User: A helix-borne cysteine sits in the binding site of this target, succinyl-CoA:3-ketoacid-coenzyme A transferase subunit alpha from Actinomycetes. What suits the surface around it?

Target: MGENKEFARQFLAGELEVELTPQGTLAERLRAGGMGIPAFYTPAGVGTQVADGGLPWRYDASGGVAVVSPAKETREFDGVTYVLERGIRTDFALVHAWQGDRHGNLMYRHAAANFNPECASAGRITIAEVEHLVEPGEIDPATVHTPGVFVHRVVHVPNPAKKIERETVRQ

Starting 66-residue minibinder: SELERFFAKLRELSRKHGLPILLKGSLIQVISSKDISMEDYKAVVEYITKFKRRFPGFKIRILKKI

In silico complex, binder last:
């Protein structure tokens, strides 16, 4: 895989804004938003720039830093310091899944997940595009990845010739 | 409309590359993960950057895990 010079150029030229967040925190913020939890305390990031702010999110045209991550509220519970994180709740979420039924139950392939399950819960209106539309009951309930309660529209978009590009890009 | 074409293309790119997209007001957030190739990001980021120049009232943010 070659270096993506255009992406790096765009970021350093101030054309892109990138919010940097720990992986577990991103997942939990999305889940919290989906559950109606507006904020939560976590020990993740205490003592780092995650809590203290100052992570560059966007550069300006002169090569300086135009936007930094905000400082976050901290609080002590029973002698342990936590950082306050905000849930991510959005008007729409557009997600992709491997299989789904008309009730909105979704299955993802491992390589195609890419936070799609977490994002599916975060939207007030979640629209899922599925490669395979199946009948209710054909997805084993014990294996459903995203319950239908989170999904408001399922659109069948067949992709029969598509390889899983992410699995083969290392070639 | 041009706006409608943008959202249709955005859905197409999300589907093609398996990238979820979140919309809140005029904020468009594209989720990034370690499992996504730079080529997939390039396609989405280039198109979103083009959109921002044409519709400057929208804000585009990439949510990237560390």
């Amino acid at each position: 895989m070659g270096e993506n010079k255009e992406f790096a150029r765009q970021f350093l030229a101030g054309e892109l804004e990138v919010e940097l967040t720990p992986q577990g925190t991103l997942a939990e913020r999305l889940r919290a938003g989906g559950m109606g939890i507006p904020a939560f305390y976590t020990p993740a990031g205490v003592g780092t720039q995650v809590a203290d702010g100052g992570l560059p999110w966007r550069y300006d045209a002169s090569g300086g830093v135009a936007v930094v991550s905000p400082a976050k509220e901290t609080r002590e519970f029973d002698g342990v310091t936590y950082v306050l994180e905000r849930g991510i709740r959005t008007d729409f979420a557009l997600v992709h899944a491997w299989q789904g039924d008309r009730h909105g139950n979704l299955m993802y392939r491992h390589a195609a997940a890419n936070f799609n399950p977490e994002c599916a819960s975060a939207g007030r209106i979640t629209i899922a595009e599925v490669e395979h539309l199946v009948e209710p009951g054909e997805i084993d309930p014990a294996t459903v990845h995203t319950p239908g309660v989170f999904v408001h529209r399922v659109v069948h978009v067949p992709n029969p010739a598509k390889k899983i590009e992410r699995e083969t890009v290392r070639q | 409309s041009e706006l409608e074409r943008f959202f249709a293309k955005l859905r197409e790119l999300s589907r093609k590359h398996g990238l979820p997209i979140l919309l809140k007001g005029s904020l468009i957030q594209v989720i990034s993960s370690k499992d996504i190739s730079m080529e997939d990001y390039k396609a989405v980021v280039e198109y979103i950057t083009k959109f921002k120049r044409r519709f400057p009232g929208f804000k585009i943010r990439i949510l990237k895990k560390i």

Expert: The structures and binding changes here are all computed, with no measurement to confirm them. Each trial is compared with the reference, the best design so far. Mutated residues are the binder's, and the residues they contact are the target's.

User: In strand 1, Leu22 rests against target Thr90, Ala93 and that cysteine, Cys119. In strand 3, Ile62 touches Val18 and pairs backbones with Glu17 and Glu19. With Leu22→Pro + Ile62→Val, would binding suffer?

Expert: Yes, predicted binding suffers greatly, and no reliable pose emerges. Proline lacks a backbone NH and may disrupt the strand, though the mutations are not separated.

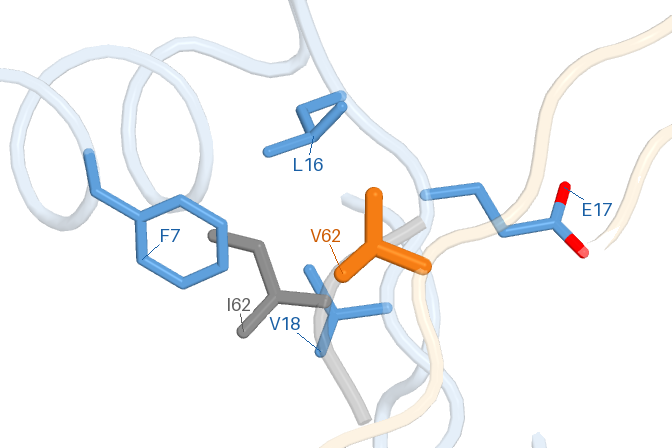
Ile62→Val, old side chain gray and new orange, with target Phe7, Leu16, Glu17 and Val18 in blue. Each close-up shows one of several predicted models, with close polar atoms joined by dashes; the text counts only contacts that most of the models share.

User: Loop Gly25 hydrogen-bonds through its backbone to target Asp91, while strand 3's Arg61 salt-bridges Glu17 and Glu19 and touches Trp57. Is Gly25→His + Arg61→Trp predicted to bind better?

Expert: No, far worse, with the binder's placement uncertain. Losing glycine's flexibility or arginine's complementary charge could be responsible.

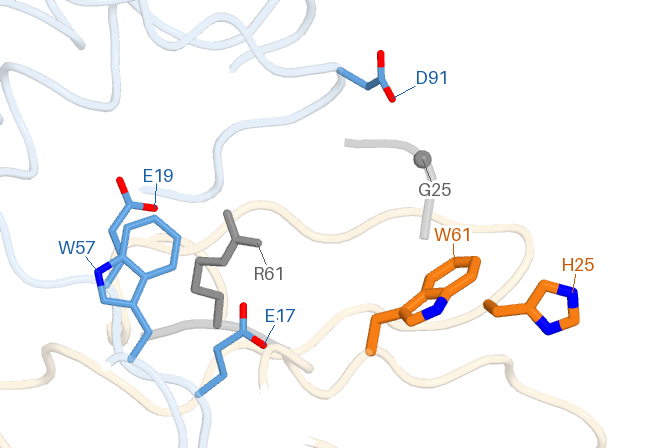
Gly25→His + Arg61→Trp laid onto the earlier pose, with target Glu17, Glu19, Trp57 and Asp91.

User: In strand 1, Pro20 touches target Asn116 and Cys119, and Leu23 pairs with Asp91 and Phe92. If we make Pro20→Asn + Leu23→Val, do we lose affinity?

Expert: No, we gain predicted affinity, and this becomes the reference. Asn20 keeps Cys119 and hydrogen-bonds to Asn116 and the Leu94 backbone, while Val23 preserves the pairing. Binder Ser14 gains a bond to His96 as binder Gly18 loses its bonds. The new polar contacts may help, but neither mutation is isolated.

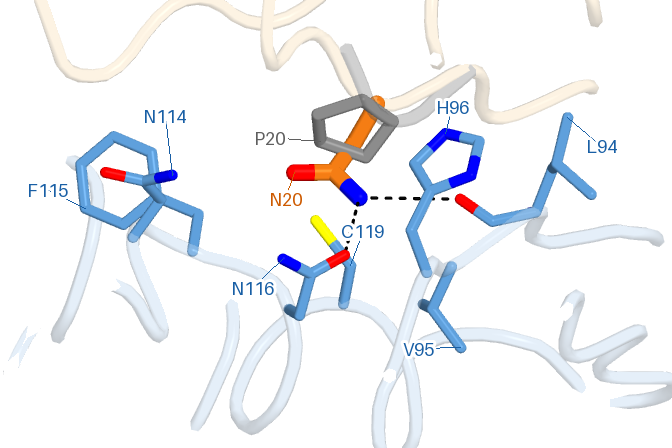
Pro20→Asn with target Leu94, Asn116 and Cys119.

User: Helix 1's Arg11 touches target Leu94 and salt-bridges Glu129. Would Arg11→Phe be worth keeping?

Expert: Not especially; predicted binding barely changes. Phe11 retains only Leu94, suggesting that this salt bridge is dispensable.

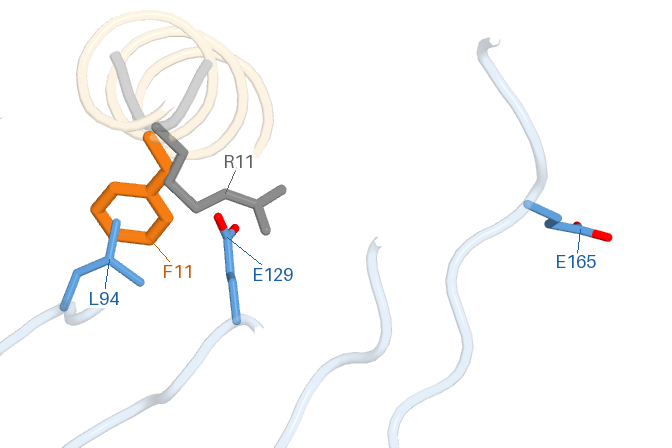
Arg11→Phe with target Leu94 and Glu129.

User: Leu22 meets target Thr90, Ala93 and Cys119, and helix 2's Tyr41 meets Phe7. Is the binder improved by Leu22→Lys + Tyr41→Arg?

Expert: It appears not; computed binding worsens sharply, leaving no dependable pose. Both mutations bring charge to largely nonpolar contacts, so either could be at fault.

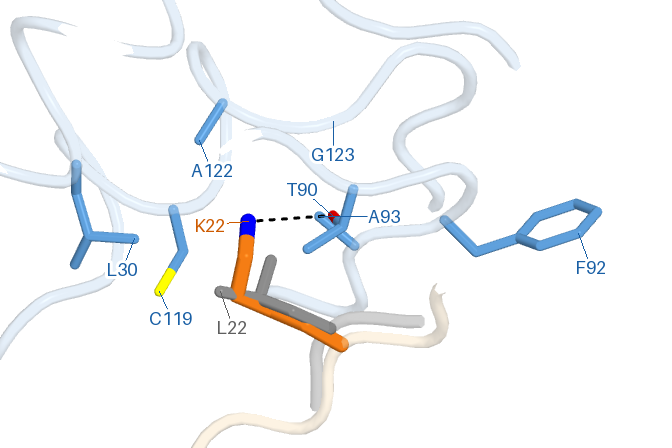
Leu22→Lys with target Thr90, Ala93 and Cys119.

User: Val23 pairs with target Asp91 and Phe92. Strand 3's Ile66 pairs with Thr21 and touches Leu20 and Pro22. Would binding suffer with Val23→Met + Ile66→Thr?

Expert: No, it is predicted to hold steady. The Pro22 contact goes, but both backbone pairings survive and probably matter more.

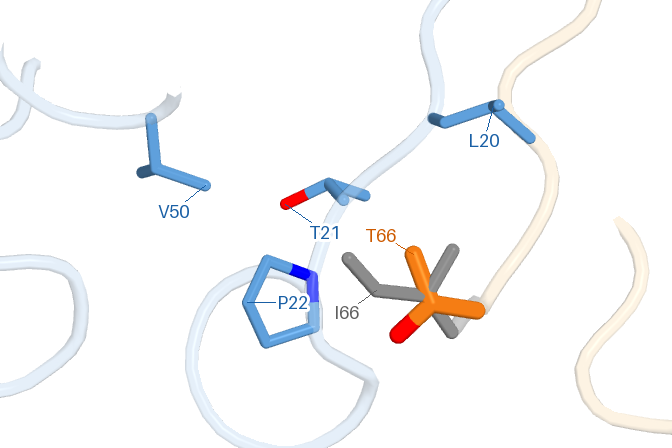
Ile66→Thr with target Leu20, Thr21 and Pro22.

User: Arg11 contacts target Leu94 and Glu129, and Asn20 bonds to Leu94 and Asn116. Is Arg11→His + Asn20→Tyr the better binder?

Expert: No, it is predicted comparable. His11 trades the salt bridge for wider packing and a bond to the Val95 backbone. Tyr20 loses Leu94, keeps Asn116 and Cys119, and reaches His96 and Phe115. Gains and losses may cancel.

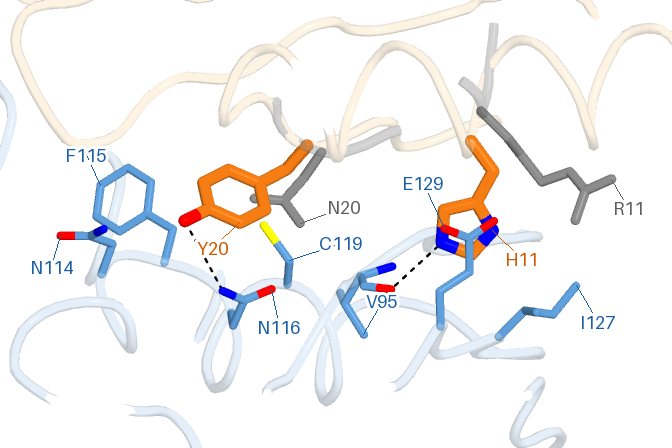
Arg11→His + Asn20→Tyr with target Val95, Phe115, Asn116 and Glu129.

User: Loop Gly18 has no lasting contact, while Asn20 has its bonds to target Leu94 and Asn116. Do we lose affinity with Gly18→Val + Asn20→Val?

Expert: Yes, predicted affinity falls. Val18 only grazes Asn114, and Val20 touches Asn116 and Cys119 without hydrogen bonding. Binder Ser14 also loses His96. Missing polar bonds or a strained loop could explain it.

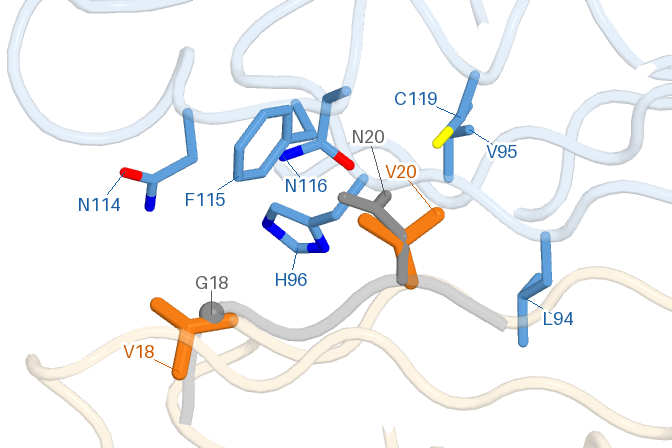
Gly18→Val + Asn20→Val with target Leu94, Asn114, Asn116 and Cys119.

User: Helix 1's Ser14 hydrogen-bonds to target His96. Would Ser14→Asn be worth adopting?

Expert: No, modelled binding declines. Asn14 loses that bond and merely brushes Leu94, so serine's short hydroxyl seems to fit the spacing better.

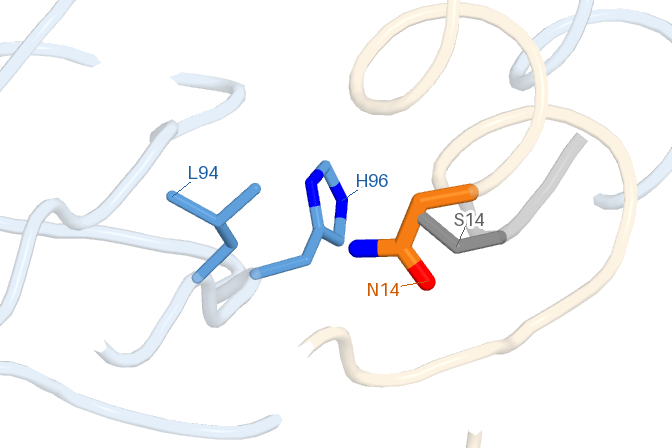
Ser14→Asn with target Leu94 and His96.

User: Helix 1's Arg15 salt-bridges target Glu129 and touches His96 and Val157. Strand 1's Ile21 pairs with and leans against Leu94. Does Arg15→Lys + Ile21→Gln improve the binder?

Expert: It appears not; predicted binding is far worse. Lys15 keeps His96 and bonds to the Val157 backbone but loses the salt bridge. Gln21 keeps its contacts while placing a polar group beside leucine. Either change could be costly.

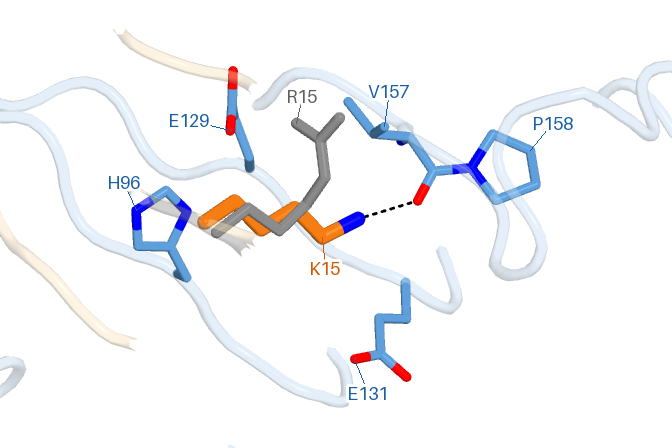
Arg15→Lys with target His96, Glu129 and Val157.

User: Ile66 lies against target Leu20, Thr21 and Pro22. If Ile66→Trp were made, would binding suffer?

Expert: No, it is expected to hold. Trp66 loses the packing but still pairs with Thr21, again suggesting that the backbone does the work here.

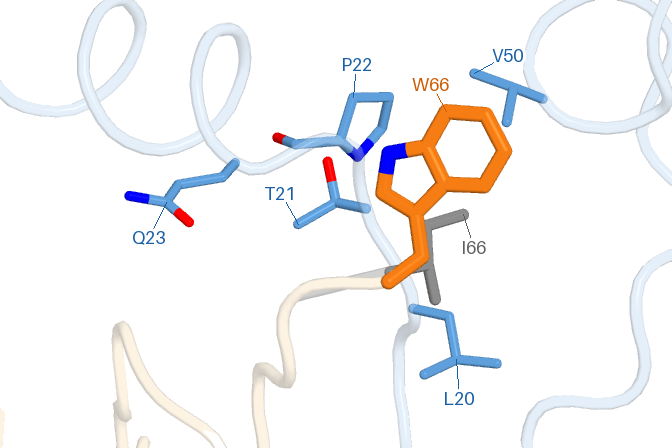
Ile66→Trp with target Leu20, Thr21 and Pro22.

User: Strand 3's Ile60 just skims target Glu17. Is Ile60→Arg predicted to be the better binder?

Expert: No, much worse. Arg60 bonds to the Glu15 backbone, and binder Leu63 loses Leu26. These contacts hardly explain the drop; perhaps isoleucine supports the binder's own fold.

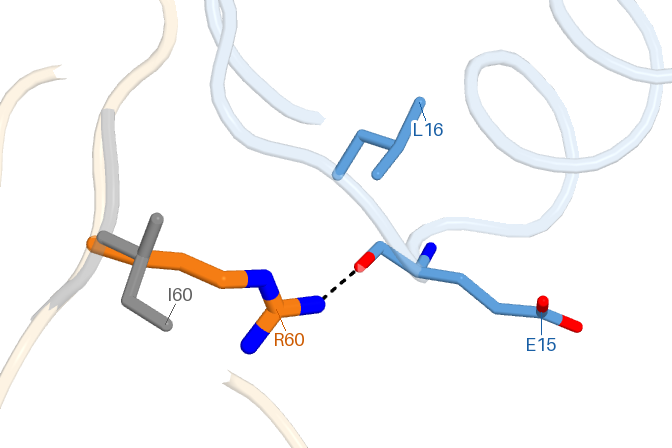
Ile60→Arg with target Glu15 and Leu16.

User: Strand 3's Lys65 rests against target Gln23. If we make Lys65→Arg, do we lose affinity?

Expert: No, predicted affinity is kept. Arg65 adds a hydrogen bond to Gln23, but one long cation apparently serves much like another.

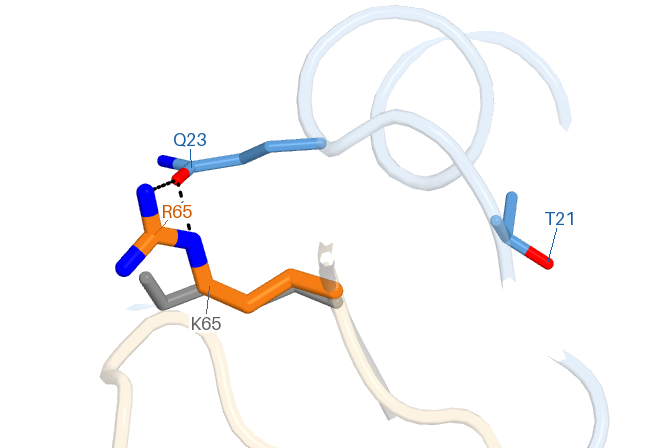
Lys65→Arg with target Thr21 and Gln23.

User: Val23 pairs with target Asp91 and Phe92, and strand 2's Ser32 grazes Phe115. Would Val23→Leu + Ser32→Ile be worth keeping?

Expert: Yes, predicted binding improves, making this the reference. Leu23, the starting residue, keeps the pairing and adds a backbone bond to Thr90, while binder Arg53 gains a salt bridge to Glu15. Ile32 has no persistent target contact but may stabilize its strand, as β-branched residues often do. The credit cannot be divided.

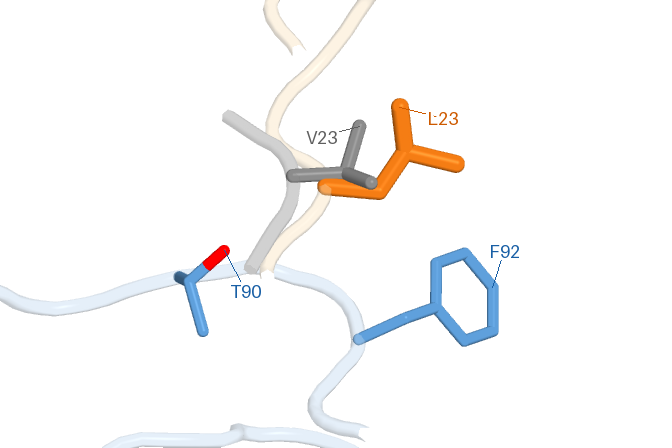
Val23→Leu with target Thr90 and Phe92.

User: Strand 1's Lys24 now touches target Asp91. Is the binder improved by Lys24→Gly?

Expert: It appears not; the prediction hardly moves. Gly24 only brushes Thr90 and Asp91, so the lysine side chain probably adds little.

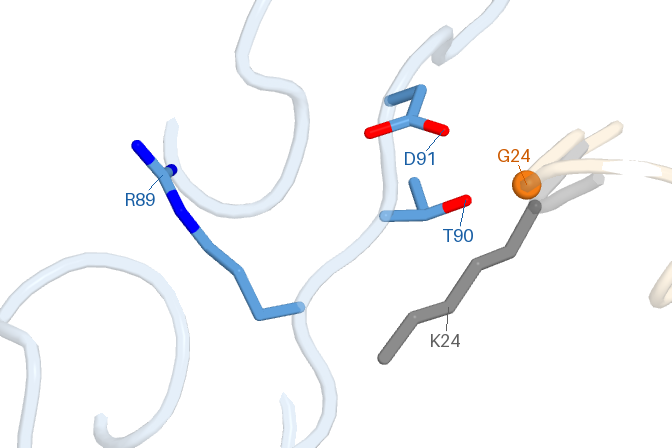
Lys24→Gly with target Arg89, Thr90 and Asp91.

User: Lys65 now both touches and hydrogen-bonds to target Gln23. Would binding suffer with Lys65→Gly?

Expert: No, predicted binding actually improves, and this becomes the reference. Gly65 makes little contact, but binder Ser33 now bonds to Gln23, and binder Ile31 meets Leu26 and Phe115. Removing the long side chain may let them settle closer, although some contacts go, including binder Arg61's salt bridge to Glu17.

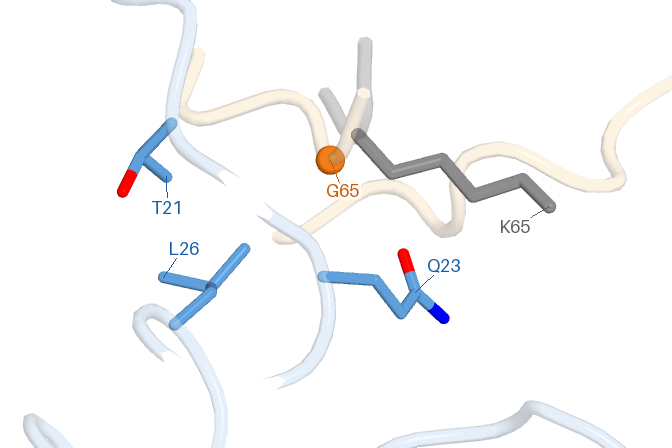
Lys65→Gly with target Thr21, Gln23 and Leu26.

User: Strand 3's Lys64 pairs with target Glu19 and Thr21. Is Lys64→Asn the better binder?

Expert: No, it is predicted comparable. Asn64 keeps the backbone pairing, which likely explains the tolerance, though several helix 2 contacts with target Phe7 give way to binder contacts with target Lys5 and Arg9.

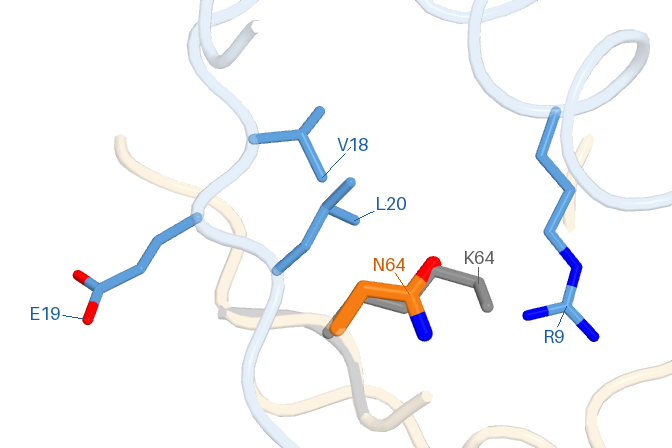
Lys64→Asn with target Arg9, Val18, Glu19 and Leu20.

User: Which design ranks highest, and what does this target want?

Expert: The design carrying Pro20→Asn + Ser32→Ile + Lys65→Gly is predicted to bind far better than the start, with a confidently modelled interface.

Its sequence: SELERFFAKLRELSRKHGLNILLKGSLIQVIISKDISMEDYKAVVEYITKFKRRFPGFKIRILKGI

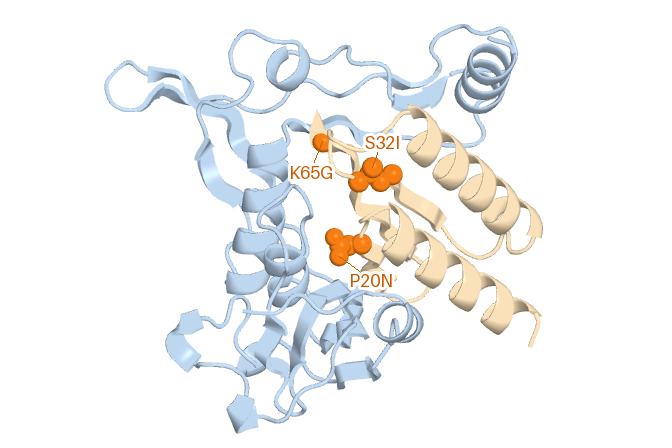
The whole final complex, target pale blue and binder pale orange, with side chains that differ from the start as orange spheres.

The predictions favor backbone pairing along two target strands: binder residues 21 and 23 with target Asp91, Phe92 and Leu94, and binder residues 62, 64 and 66 with target Glu19 and Thr21. Side chains can vary at binder positions 64 and 66.

Around that frame, they favor small, polar Ser14 for target His96 and glycine at binder position 65. Paired mutations suggest, less firmly, a hydrogen-bonding side chain at binder position 20, Arg15 for target Glu129, hydrophobic Ile21 and Leu22 for target Leu94 and Cys119, and aromatic Tyr41 for target Phe7. Binder Leu23 and Ile32 are favored together.

On the binder, the predictions disfavor arginine at 60 and asparagine at 14, along with combinations that put proline or charge at 22 or replace both Gly25 and Arg61 with bulky rings.